Researcher: The target is the protocatechuate 3,4-dioxygenase alpha chain: MAAESLETTPSQTVGPFYALPDGLLWPDGPDVVPEGTAGAVVLHGRVLDGNGDPVPDAVLEIWQADAEGRFDHPDDPRPGTSGGFRGFGRCGTDPEGRFRFRTVKPGPLPTPDGGTEAPHIDVTVLARGLLNRVVTRVYFPDEEQANAADPVLGAVAEDRRPTLIAAADEDGLRFDIRLQGPGETVFFAL

The starting minibinder is: RRLTREELRELMEEHENFSFLLREISFDGRKKYEVIIIDREEGKIRLLPFDTEDEMIDFLEEFLR

Modeller: All structures and outcomes here are computed predictions, untested by experiment.

Researcher: Would F27→N + I36→Y + I45→L in the binder disrupt binding?

Modeller: Yes, predicted binding weakens. These replacements touch all three binder strands, but neither version docks convincingly, so contacts cannot explain the loss.

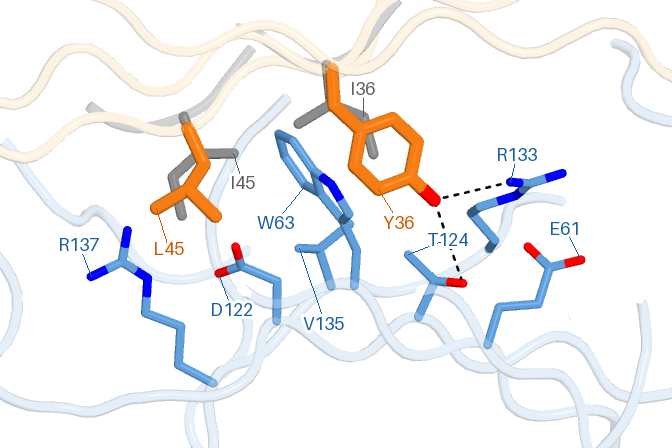
I45→L and I36→Y near target W63, D122 and V135, with the old binder superimposed on the new pose, old side chains gray, new ones orange and target residues blue. Each close-up shows one of several predicted models, with close polar atoms joined by dashes; the text goes by what most predictions agree on, which may be fewer bonds.

Researcher: I can only afford improvements. Does F27→K + K32→I qualify if I add K44→W?

Modeller: It doesn't; predicted binding goes down. The replacements move charge and hydrophobic bulk around the sheet without establishing a reliable placement.

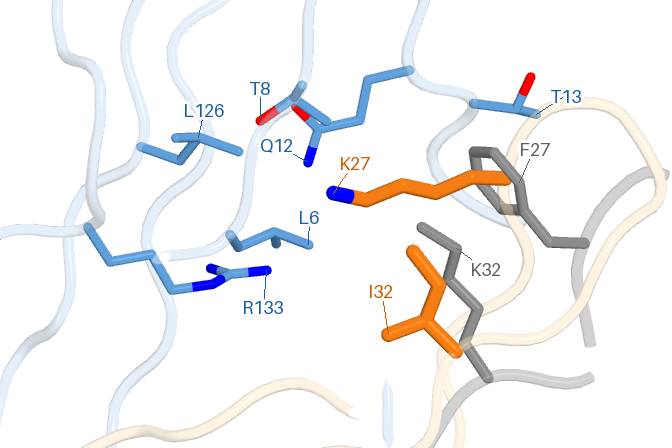
F27→K and K32→I near target L6, T13 and L126, with the old binder superimposed.

Researcher: Does binding survive R23→I + F27→M + D51→S intact?

Modeller: No, it is predicted to weaken. The first and third strands each lose a charge, but the binding geometry remains too uncertain to say why that matters, if it does.

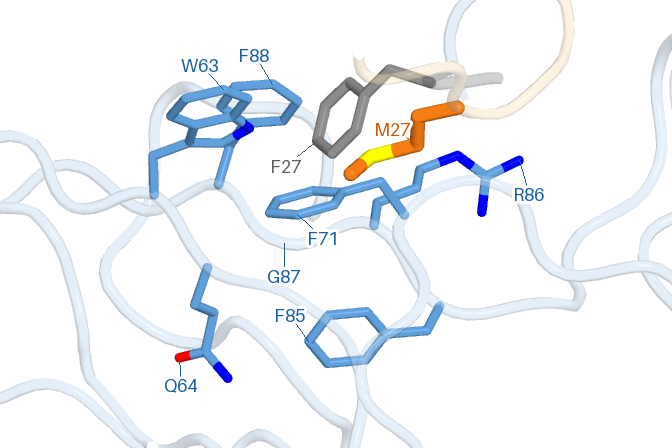
F27→M near target W63, F71 and F88, with the old binder superimposed.

Researcher: Would E42→K + L48→I disrupt it?

Modeller: No, modelled binding looks undisturbed. Reversing a loop charge and reshaping a third-strand side chain leaves the docking unresolved. The starting design remains the parent.

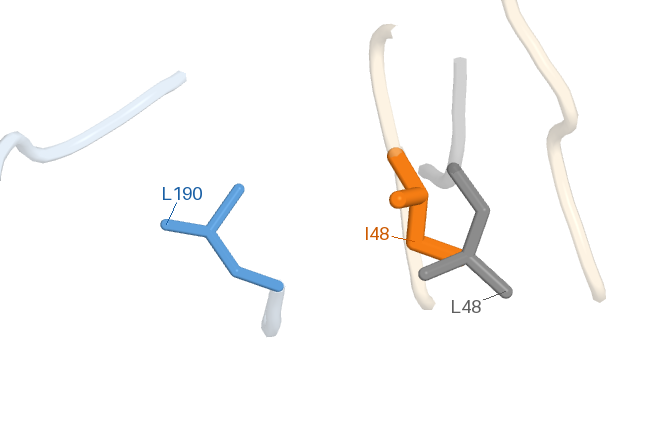
L48→I beside target L190.

Researcher: Does S26→Y + K32→I + I38→Y qualify as an improvement?

Modeller: It doesn't; predicted binding falls. Two added aromatic rings on the strands bring no dependable interface to interpret.

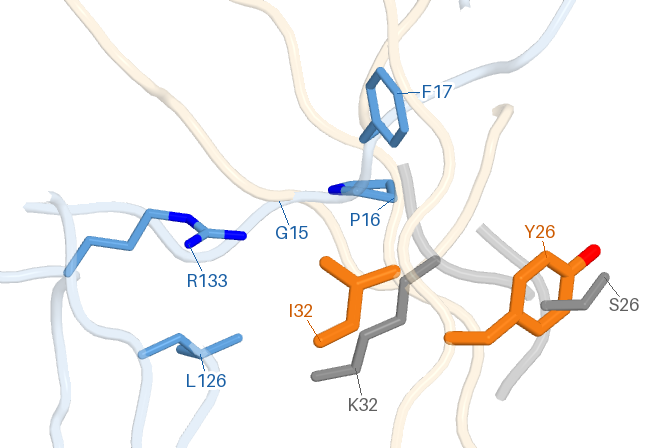
K32→I and S26→Y near target P16, F17 and L126, with the old binder superimposed.

Researcher: Does binding withstand L21→P + G29→K + K44→A?

Modeller: No, it weakens in the model. Proline may disturb the first strand, and losing glycine may strain the following loop, but without a credible pose these are guesses.

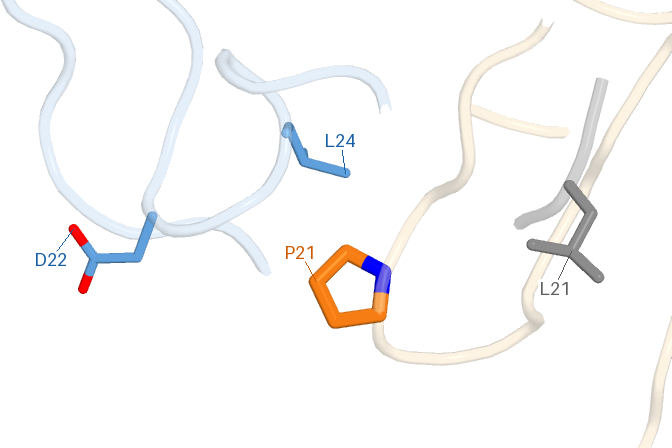
L21→P near target D22 and L24, with the old binder superimposed.

Researcher: Would F27→Y + K32→M harm binding?

Modeller: No, it enhances predicted binding, and this becomes the parent. The binder now adopts a defined position, with Y27 against target L20 and W26, and M32 against target F17. An aromatic ring and an uncharged, flexible chain plausibly suit that hydrophobic patch, though their contributions cannot be separated.

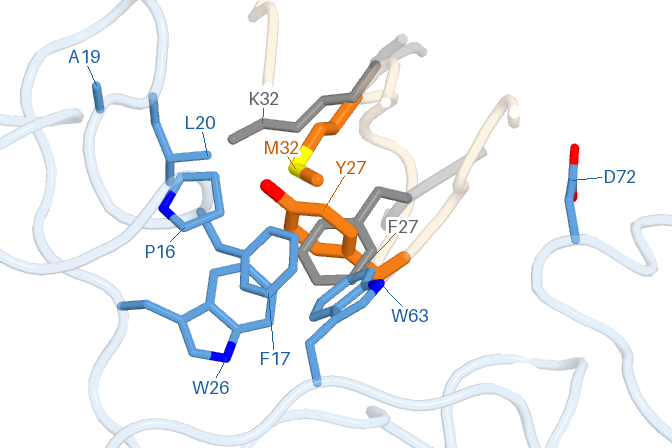
F27→Y and K32→M near target F17, L20 and W26.

Researcher: Is L21→K + E34→K worth paying for?

Modeller: It isn't; predicted binding drops sharply, and the pose becomes unreliable. In the parent, L21 rests on target T111, while E34 lies near the similarly charged target D122. Lysine might seem a remedy for that repulsion, but target R137 is also nearby and could repel it. Losing leucine's packing may hurt too.

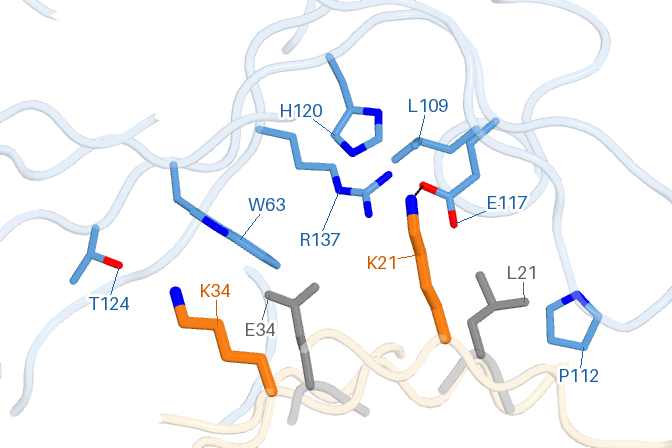
L21→K and E34→K near target E117, H120 and R137.

Researcher: Does binding survive L47→Q + L48→I + D51→I?

Modeller: Yes, and the prediction improves greatly, giving a new parent. On the third strand, Q47 gives up leucine's contact with target V135 and hydrogen bonds to target D122, while keeping the packing on target F188 and the backbone bond to target A189.

I48 touches target L190 as leucine did. I51 packs against target F17, whereas aspartate only grazed target P16 and A19. Binder R46 also gains a hydrogen bond to the target L190 backbone. Firmer pairing with the target's tail and added hydrophobic contact could both contribute.

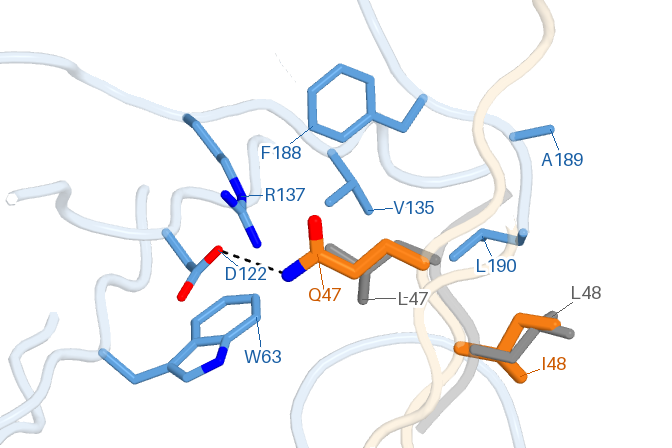
L47→Q and L48→I near target D122, F188, A189 and L190.

Researcher: Would S26→A + I38→L + F50→M disrupt binding?

Modeller: No, predicted binding is essentially unchanged, so the parent stays. On the first strand, A26 keeps serine's contact with target D72 and trades target P74 for H73. L38 covers target P151 and V152 as isoleucine did. M50 reaches target Y18, W26 and F88, where phenylalanine had no stable partner, but extra contacts bring no net benefit.

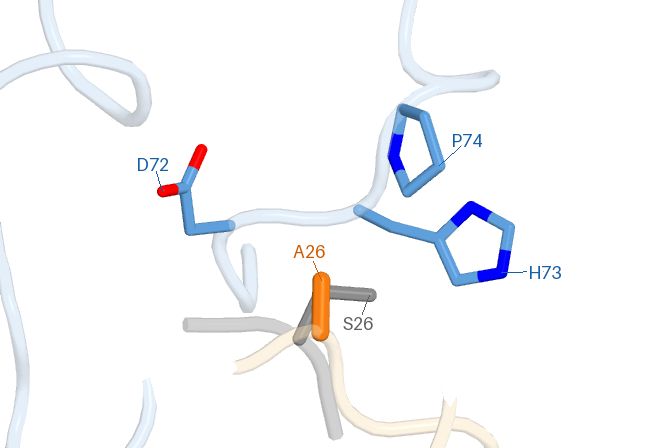
S26→A beside target D72, H73 and P74.

Researcher: Does K31→V + I38→V earn a place in my budget?

Modeller: It doesn't; predicted binding plunges, and the docking becomes uncertain. Both are on the second strand, where K31 has no consistent target partner and I38 meets the target helix at P151 and V152. Valine may be too short where leucine was tolerated, although the replacement at 31 could also be responsible.

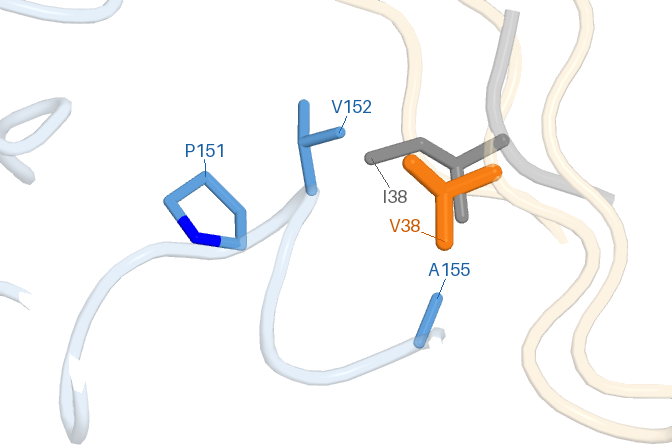
I38→V near target P151, V152 and A155.

Researcher: Does binding come through D28→R + K31→D + Q47→L intact?

Modeller: Yes, and it improves in the model, making this the parent. In the loop, R28 packs against target L24, whereas aspartate only brushed target D72. Position 31 still lacks a regular partner. L47 exchanges the hydrogen bond to target D122 for renewed packing on target V135, so glutamine's bond appears dispensable.

The binder also shifts. Its E34 gains a salt bridge to target R137 and its P49 meets target W63, while its R23 leaves target H120 and D122 for L109. The gain may reflect this whole rearrangement.

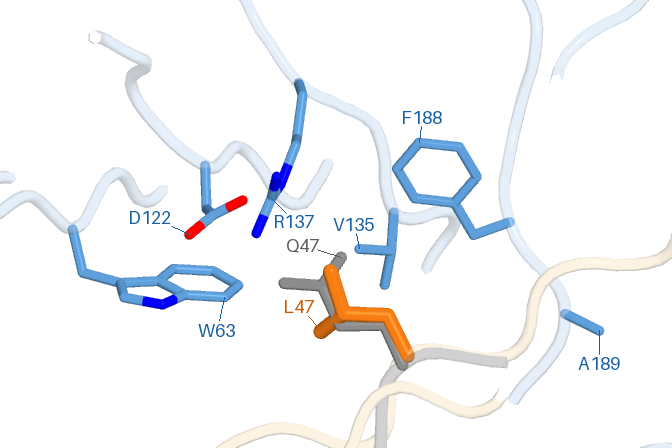
Q47→L near target D122, V135 and F188.

Researcher: Would L21→I + R46→Y + I51→D damage binding?

Modeller: Yes, predicted binding is severely disrupted. I21 keeps leucine's contact with target T111 and adds target E117. Y46 still touches target A189 but loses arginine's hydrogen bond to the target L190 backbone. Neither residue at 51 holds a lasting contact.

As the binder moves, its E34 loses its bonds to target W63 and R137, and its P49 leaves target W63. Those losses plausibly outweigh the new packing.

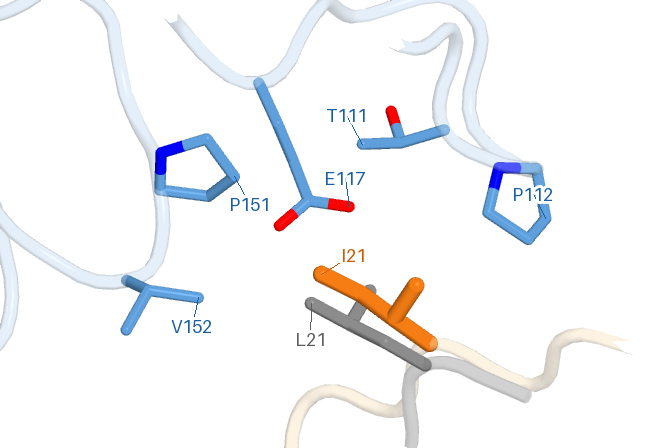
L21→I near target T111, P112 and E117.

Researcher: Does L47→W + I51→H + E55→F make the cut?

Modeller: It doesn't; predicted binding falls steeply, with no trustworthy placement left. The parent's L47 fits against target V135 and F188, where tryptophan may be too bulky to preserve backbone pairing. I51 and the second helix's E55 contribute little direct contact, but their replacements may matter too.

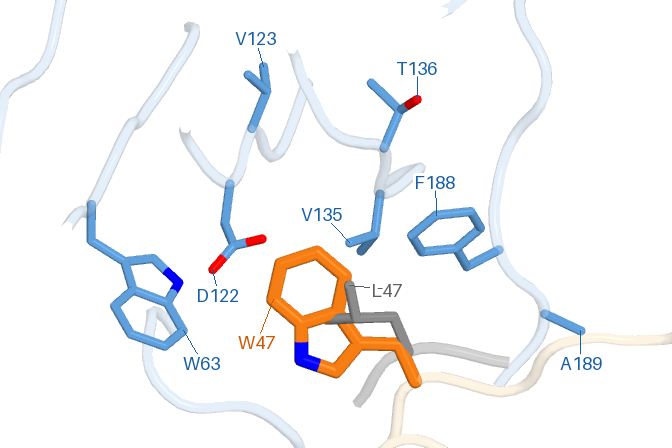
L47→W near target W63, V135 and F188.

Researcher: Does binding survive I45→V + P49→A intact?

Modeller: No, it is predicted to weaken greatly. Both third-strand side chains shrink. V45 retains target V152, F188 and the backbone bond to A189, but no longer reaches A155. A49 touches target P16 instead of Y18 and W63. The pose shifts, and binder E34 again loses its bonds to target W63 and R137, suggesting that this packing helps hold the sheet in position.

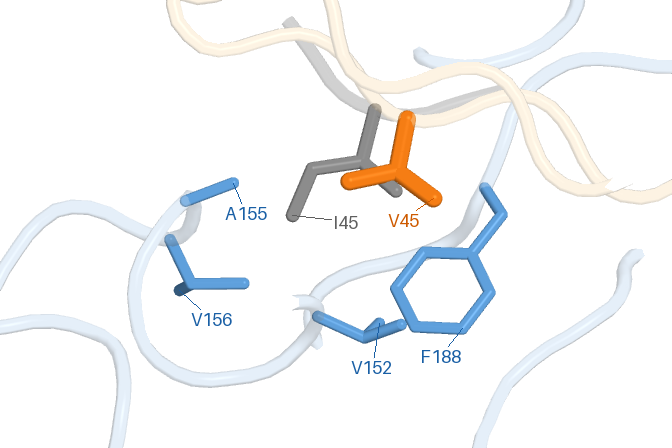
I45→V near target V152, A155 and F188.

Researcher: Would E24→K + M32→E + R46→F disrupt binding?

Modeller: Yes, modelled binding weakens. Position 24 stays marginal, skimming target H73 instead of F71. E32 loses methionine's hydrophobic contact with target L20. F46 keeps packing on target A189 but cannot hydrogen bond to target L190 as arginine does. Either loss could explain the decline.

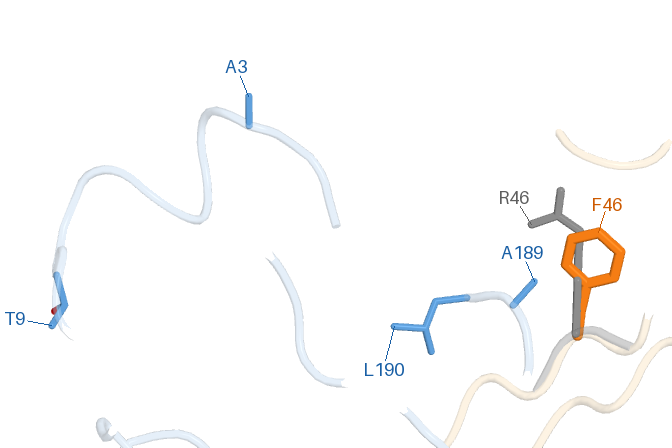
R46→F near target A189 and L190.

Researcher: Does L21→I + E24→P qualify as an improvement?

Modeller: It qualifies; predicted binding goes up, and both replacements are kept. On the first strand, I21 meets target P112 and E117 instead of T111. P24 packs against target H73 and D75, where glutamate only grazed target F71. Removing a negative charge may ease the approach to this acidic loop.

The pose adjusts, adding salt bridges from binder R5 to target D75 and binder R28 to target D28, while binder D31 meets target H73. Since L21→I also appears in a losing round, its value may depend on its companions.

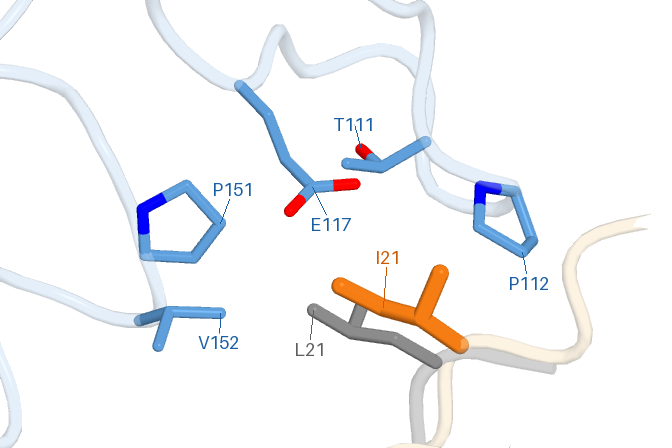
L21→I near target T111, P112 and E117.

Researcher: Which design is best overall?

Modeller: This last one, with a confidently modelled interface and far better predicted binding than the start. It carries L21→I + E24→P + F27→Y + D28→R + K31→D + K32→M + L48→I + D51→I, with leucine restored at 47.

Its sequence is: RRLTREELRELMEEHENFSFILRPISYRGRDMYEVIIIDREEGKIRLIPFITEDEMIDFLEEFLR

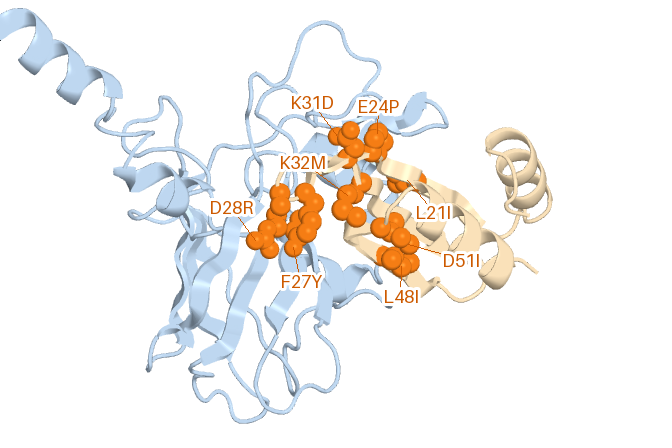
The final complex, with the target pale blue, the binder pale orange and side chains differing from the start as orange spheres.

Researcher: What does this target want from a binder?

Modeller: The predictions favor a strand whose backbone pairs with target A189 through binder positions 45 and 47, with R46 hydrogen bonding to target L190. Medium-sized aliphatic residues at 38, 45 and 47 cover target V152, V135 and F188. Binder P49 and F50 pack on target W63, and binder Y27 on target F88.

Binder P24 and Y33 meet the target loop at H73 and D75, and aliphatic I21 meets target P112. Complementary charges pair binder E34 with target R137, and binder R5, R23 and R28 with target D75, E117 and D28, respectively.

The predictions discourage shrinking 38, 45 or 49, putting tryptophan at 47 or an aromatic at 46, and placing lysine at 21 or 34. Each warning comes from combined replacements, so individual blame remains an inference.